The starting design was a 94-residue helical minibinder modelled against interleukin-5 from Notamacropus eugenii.

Target: GIATGNPVSRLVTETLSLITAHRTLLIGNGTLRISIPDPQNHPLCIEEIFQGIETLKNQTAEENVVEKIFQNLSSLKGYITAKEKQCGGERRRVEQFLDYLEEFLRTINIEWNTEWTVES

Starting binder: MRRLRRLERLVERAEEALREGRDERMIAFLLYRIVERNLKNFEHVVDERVKEYFSRRLEEAAERGDPREGLRVMKEFLRYVRREVERERRRRRR

A model of the two together, with the target as the first chain:
């Protein structure tokens, strides 16, 4: 067709919307700590993000929202460079994890935001 | 030429993101990722040694978390590619 869908931008936008719409409930009472990728080593490390999502899923009443976020990230994995080193990092509050995840998503979207719709 | 224009627009977006205060280390790694994904698109005008040179410089900038150096390297690469594309076009017209 004239335009091919942009699966990366669509998934990023949908995931950001889910985080924004459910942010307060995902944060909960603020006591949960989640590991965030070490910004000094591999700031674009999706594997540590998956571990954090799994931790959040096990501790939240919003299980269906977290599962949808997980599925969207799984679909994005094929478009993201695989890590070659361990990503581990310090445990942070859920709010900080969500801030990291949002920044990660916005950053990978820079590459995909507008050029997907034109191919020759 | 279309793929070159795409990379030039990506550089502009990365510069805008830096001016907006986005995460500098993530942008530095993004620039390295962009080059790695796109080097094959220029292999007929850029030889292997030149690809390794630019890829290494971008990787080093990313490891230091230095997106401004990454942008400088990326712009140098794009200038080189543009020049080589023009040389190929002139050869084809003979």
């Amino acid at each position: 067709g004239i335009a091919t869908g942009n699966p990366v931008s669509r998934l990023v936008t949908e995931t950001l919307s889910l985080i924004t719409a459910h942010r307060t409930l995902l944060i909960g009472n603020g006591t949960l700590r989640i590991s965030i990728p070490d910004p000094q080593n591999h700031p674009l490390c999706i594997e540590e993000i998956f571990q954090g999502i799994e931790t959040l899923k096990n501790q939240t009443a919003e299980e269906n929202v977290v599962e949808k976020i997980f599925q969207n990230l799984s679909s994005l994995k094929g478009y993201i460079t695989a890590k070659e080193k361990q990503c581990g990092g310090e445990r942070r509050r859920v709010e900080q994890f969500l801030d990291y995840l949002e920044e990660f998503l916005r950053t990978i979207n820079i590459e995909w935001n507008t050029e997907w719709t034109v191919e020759s | 030429m279309r793929r070159l224009r795409r990379l030039e627009r990506l550089v502009e977006r990365a510069e805008e993101a830096l001016r907006e205060g986005r995460d500098e280390r993530m942008i530095a790694f993004l620039l390295y990722r962009i080059v790695e994904r796109n080097l094959k698109n220029f292999e007929h005008v850029v030889d292997e040694r030149v690809k390794e040179y630019f890829s290494r410089r971008l990787e080093e900038a990313a490891e230091r978390g230095d997106p401004r150096e990454g942008l400088r390297v990326m712009k140098e690469f794009l200038r080189y590619v543009r020049r080589e594309v023009e040389r190929e076009r002139r050869r084809r017209r003979r």

The binder's second helix made most of the contacts. Its R25 and F29 lay against the target's P39–L44 loop, its M26 reached from that loop to target Y100 and F104, and its L30, I34 and R37 followed the target helix from T107 to W112. The first helix and the loop after it added mostly polar contacts alongside.

All structures and changes in binding here were predicted, and none was measured. Each trial applied one or two swaps to the best design so far, called the reference.

Trial 1, R13A+R25D, ranked far lower than the start. Binder R13 had hydrogen-bonded to target T114, and binder R25 to the target backbone at P39 and Q40. The variant could not be placed reliably. Aspartate cannot replace arginine as a hydrogen-bond donor, which may have mattered, but the trial did not separate the swaps.

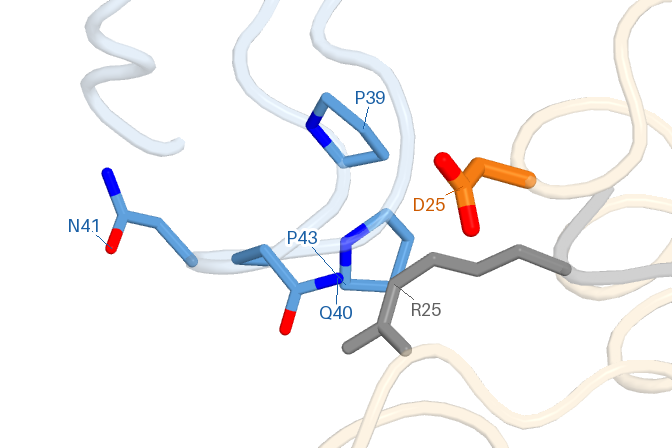
R25D near target P39, Q40 and P43, with the old side chain gray, the new one orange and target residues blue. Throughout, dashed lines are the polar contacts of just the one model drawn; the discussion ignores those that don't recur across predictions.

L10Q, in trial 2, ranked worse. On the first helix, glutamine kept leucine's contact with target E111 and added a hydrogen bond to its backbone. Elsewhere, binder R22 and R25 each lost a bond to the target backbone, possibly outweighing that gain.

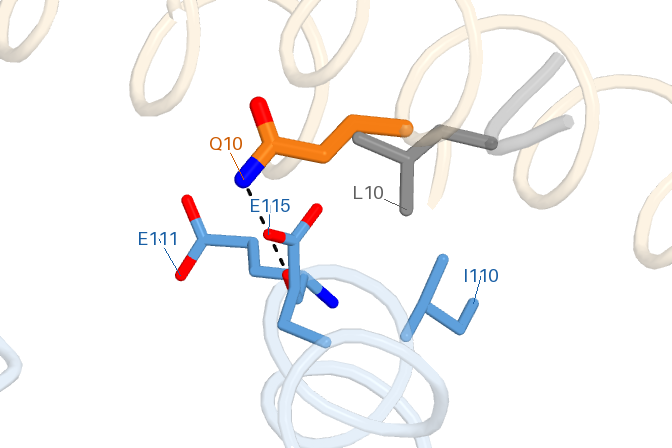
L10Q beside target I110, E111 and E115.

Trial 3, L10Q+F29I, ranked higher and became the reference. Binder Q10 again bonded to the backbone of target E111. Phenylalanine had rested on target P43 and L44, whereas isoleucine met P39 and P43, and the binder shifted, bringing its Y32 onto P43 and L44. Since L10Q alone had hurt, F29I probably drove the gain, at least in this pairing, perhaps because a smaller hydrophobe fitted the prolines better.

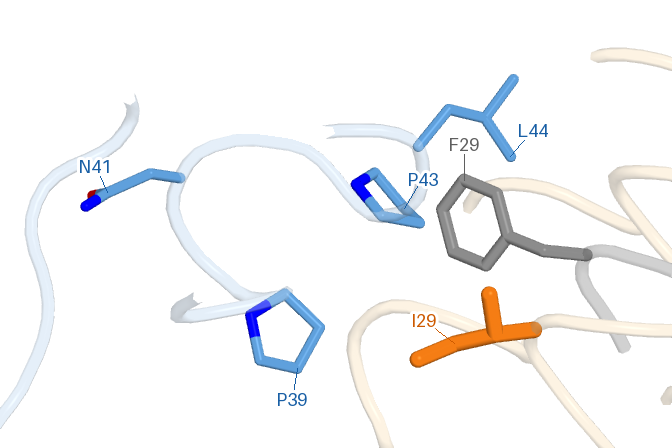
F29I against target P39, P43 and L44.

With R13E+V35F, trial 4 ranked lower. Binder R13 had rested against target N113 in the shifted pose, while glutamate only grazed that area. Binder position 35 had no lasting target contact as either residue, so any effect there was presumably indirect. Either swap could have been responsible.

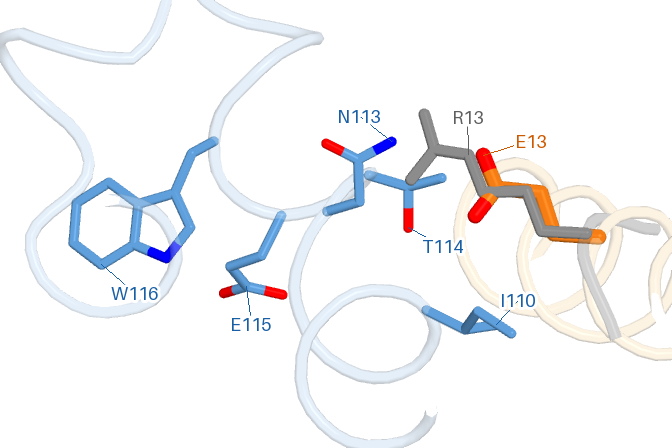
R13E near target I110, N113 and T114.

Q10H+E59W ranked far worse in trial 5. Binder Q10 had supplied the backbone bond to target E111, and E59, on the binder's third helix, had only brushed target P43. No dependable pose emerged, so a lost bond and crowding by tryptophan remained guesses.

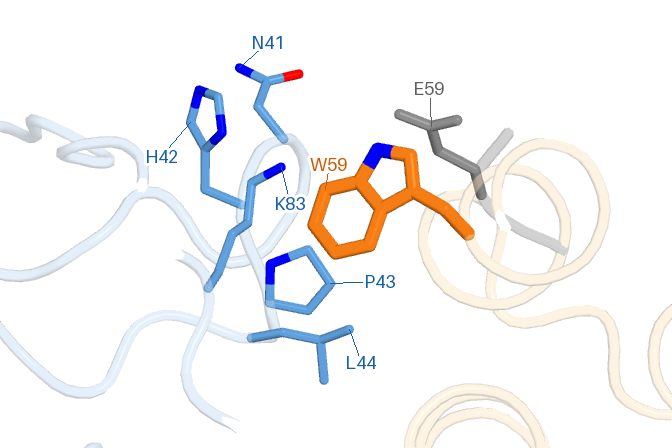
E59W near target H42, P43 and L44.

Trial 6, R37Y, ranked about level with the reference and was not kept. Tyrosine preserved the contact with target W112 but gave up arginine's salt bridge to target E111. Either that bridge was dispensable or other packing made up for it.

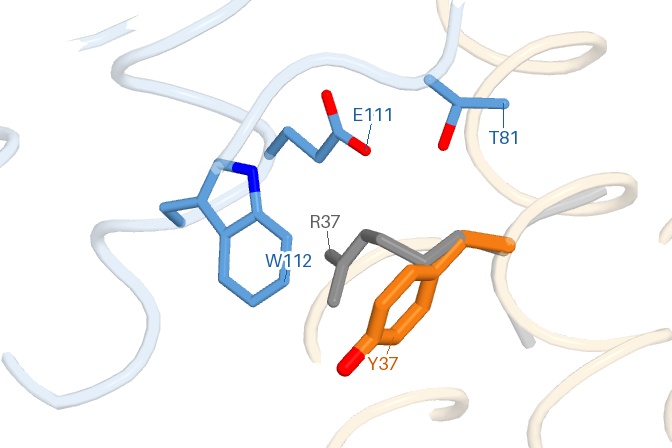
R37Y beside target E111 and W112.

In trial 7, E63R ranked slightly higher and was carried forward. Glutamate had simply leaned on target P43. Arginine kept that contact and added hydrogen bonds to target Q40 and N41. A long donor side chain suits the exposed carbonyls of a loop, which plausibly explained the small gain.

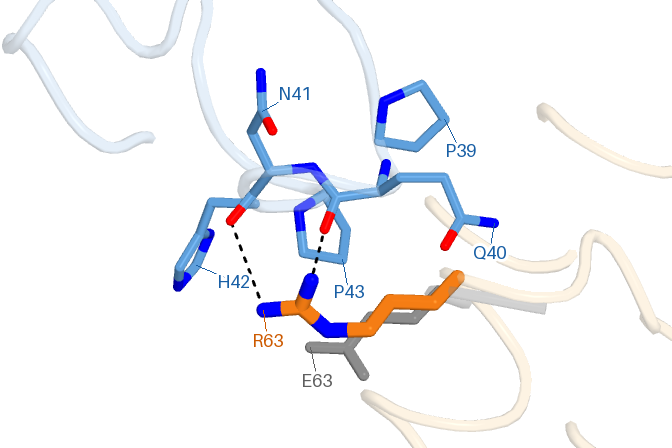
E63R along target Q40, N41 and P43.

A17Y+D23A left the ranking essentially unchanged in trial 8. Tyrosine made fuller contact with target I110 than alanine had. In the binder's loop, losing aspartate removed a negative charge near target E103, but binder R22 also lost its salt bridge to that glutamate. The effects may have cancelled, or all been small.

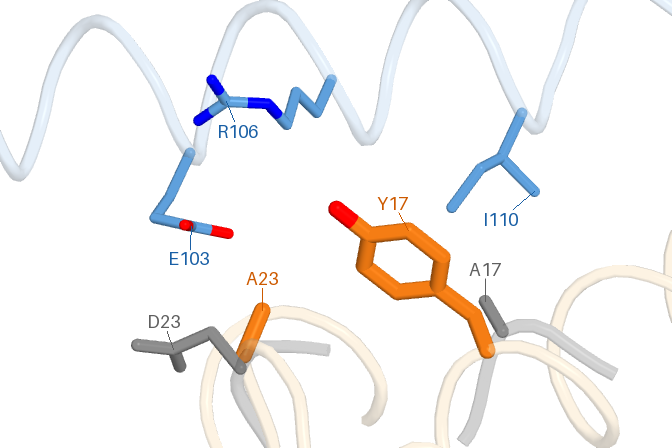
A17Y and D23A with target E103, R106 and I110.

Trial 9, M26Y, ranked slightly worse. Methionine had touched target Y100, E103 and F104, and tyrosine kept only the first two. A flexible chain probably reached into this partly aromatic patch more easily than a rigid ring.

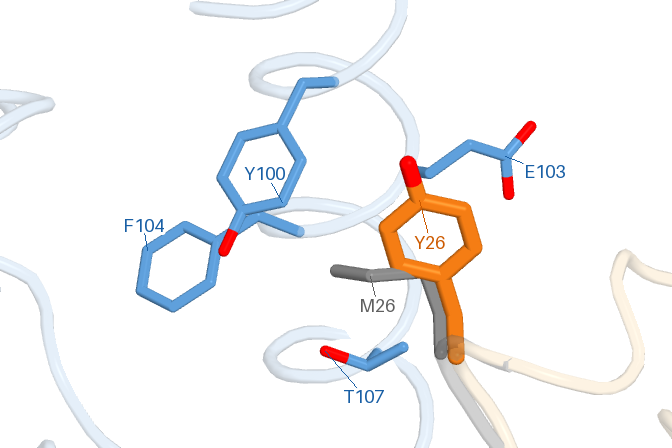
M26Y facing target Y100, E103 and F104.

R13A+D23A, in trial 10, ranked about the same as the reference and was set aside. Binder R13's hydrogen bonds to the target backbone at I110 and E111 disappeared, while binder R9 picked up target T114 and V118. Binder A23 still touched target E103, though the salt bridge from binder R22 went again. Evidently the design could manage without R13's bonds.

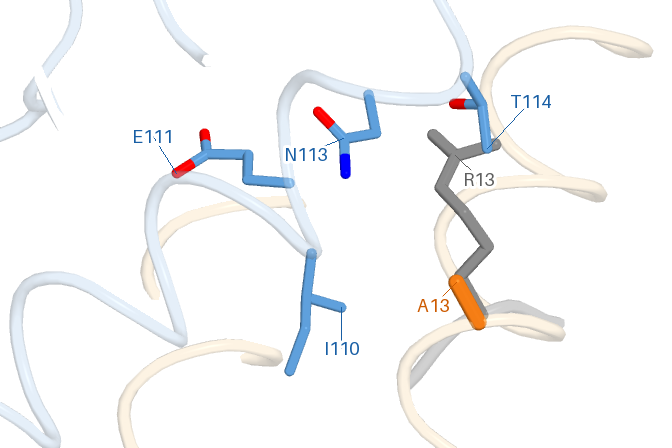
R13A near target I110, E111 and T114.

Trial 11 combined R33Y+A62V and ranked far lower. Binder R33 had touched target L44 and T81, hydrogen-bonded to T107 and formed a salt bridge with E111, while binder A62 sat against target P43. The variant had no trustworthy placement. Losing arginine's network or crowding the proline with valine could each account for that.

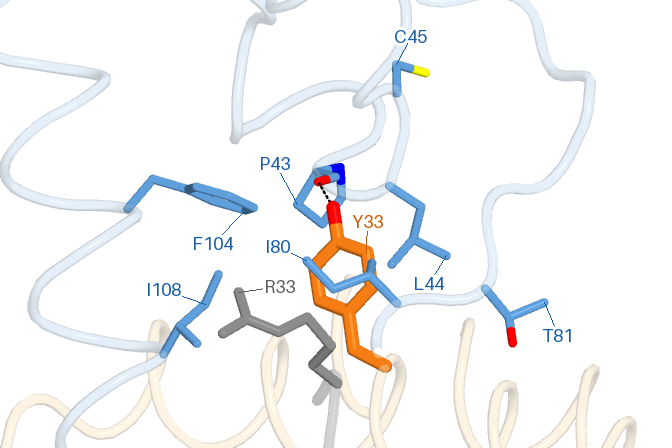
R33Y among target L44, I80, T81 and I108.

A28G made no real difference to the ranking in trial 12, and the reference stayed. Neither residue held a contact with the target. Glycine tends to loosen helices, but no clear cost appeared here.

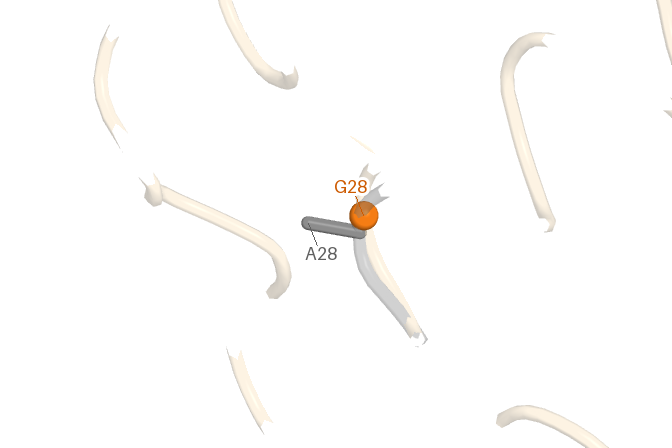
A28G, with no target residue close enough to draw.

Trial 13, L30N, ranked far worse. Leucine had covered target T107, I110 and E111, whereas asparagine reached only T107. The likely cause was lost hydrophobic packing, since a polar amide is a poor partner for isoleucine and the carbon portions of its neighbours.

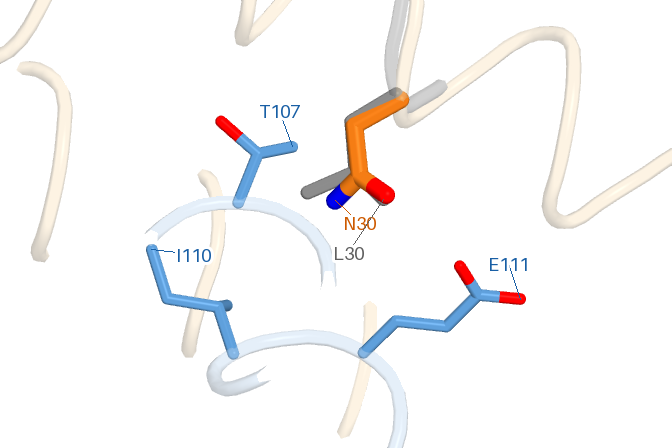
L30N against target T107, I110 and E111.

With I29M, trial 14 ranked on a par with the reference and was not adopted. Methionine contacted target P39 and P43 just as isoleucine had, suggesting that either medium-sized aliphatic chain could do the job.

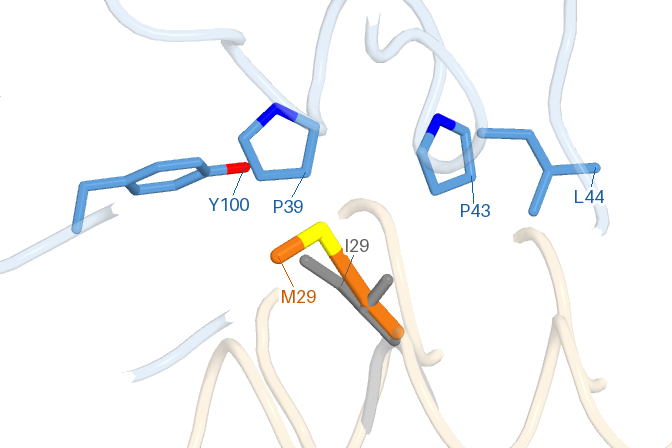
I29M beside target P39, P43 and L44.

Trial 15, D23G, ranked about level. Glycine removed the charge repulsion with target E103 but hardly contacted it, and binder R22 lost its salt bridge there. The swap was dropped.

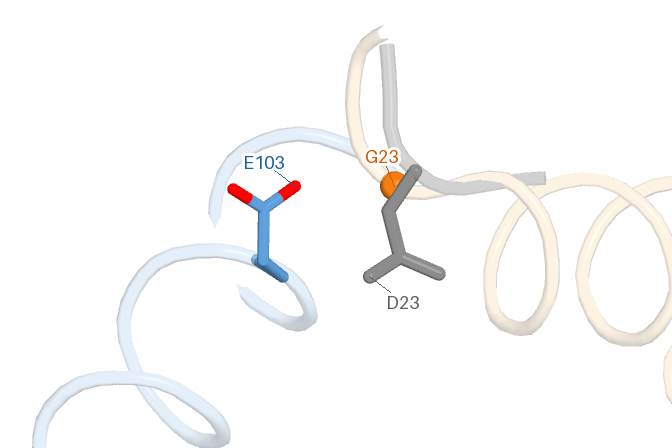
D23G next to target E103.

D23A on its own, in trial 16, ranked neither clearly higher nor lower. Alanine stayed against target E103, with the same trade of a repulsion removed and a salt bridge lost. Binder position 23 seemed tolerant of small residues, and the reference kept aspartate.

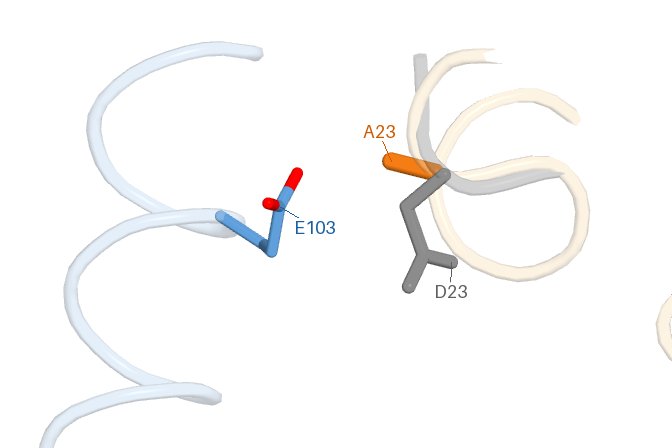
D23A next to target E103.

In trial 17, I29Y ranked far lower. Tyrosine lay on target L44 instead of P39 and P43, the binder shifted, and its Y32 lost both target P43 and L44. Together with the earlier phenylalanine and methionine results, this suggested that an aromatic ring here kept the helix from settling against the loop.

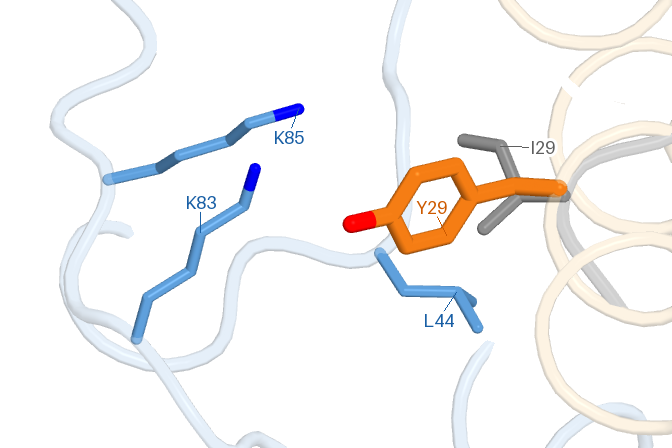
I29Y near target L44, K83 and K85, with the old binder laid onto the new pose.

Trial 18, R13A alone, ranked better and became the reference. Arginine's backbone bonds to target I110 and E111 gave way to a faint contact with I110, and binder R9 took over the contact with target T114. The contacts did not really explain the gain, or its absence when D23A was present too. The result did cast suspicion on R25D in trial 1, though that was a different background.

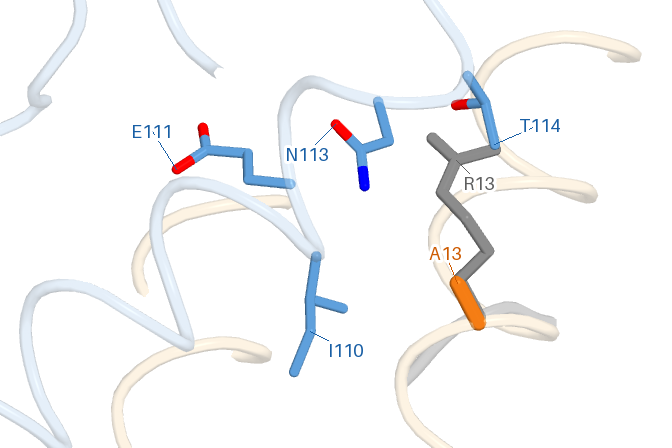
R13A beside target I110, E111, N113 and T114.

The best design overall carried L10Q+R13A+F29I+E63R. It ranked far higher than the start, and its interface was predicted with confidence.

Final binder: MRRLRRLERQVEAAEEALREGRDERMIAILLYRIVERNLKNFEHVVDERVKEYFSRRLEEAARRGDPREGLRVMKEFLRYVRREVERERRRRRR

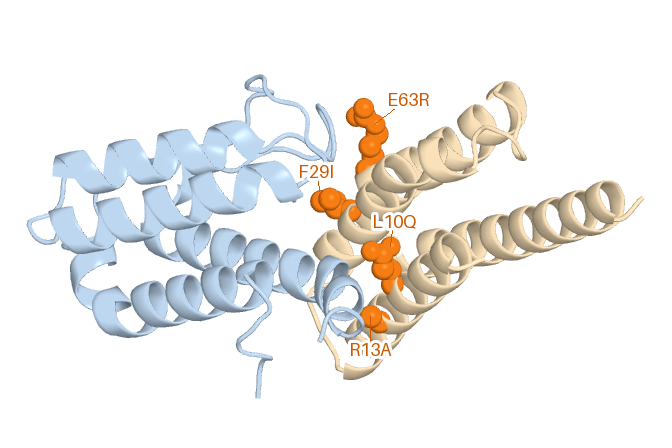
The whole final complex, with the target pale blue, the binder pale orange and side chains that differ from the start as orange spheres.

For this target, the predictions favored a binder helix spanning the target's P39–L44 loop and its Y100–W112 helical face with medium-sized hydrophobic side chains. On the binder, that meant isoleucine or methionine at 29 for the target's prolines, leucine at 30 for the patch around target I110 and, more mildly, methionine at 26 for the target's aromatics. Around that core, they slightly favored arginine at binder position 63 as a donor to the loop backbone, and preferred alanine at 13, provided binder D23 stayed. Binder positions 23, 28 and 37 tolerated the swaps tried.

The clearest things to avoid for predicted binding were an aromatic ring at binder position 29 and a small polar residue at 30. Keeping binder Q10, R25, R33, E59 and A62 also looked prudent, although the evidence against replacing them came only from paired swaps.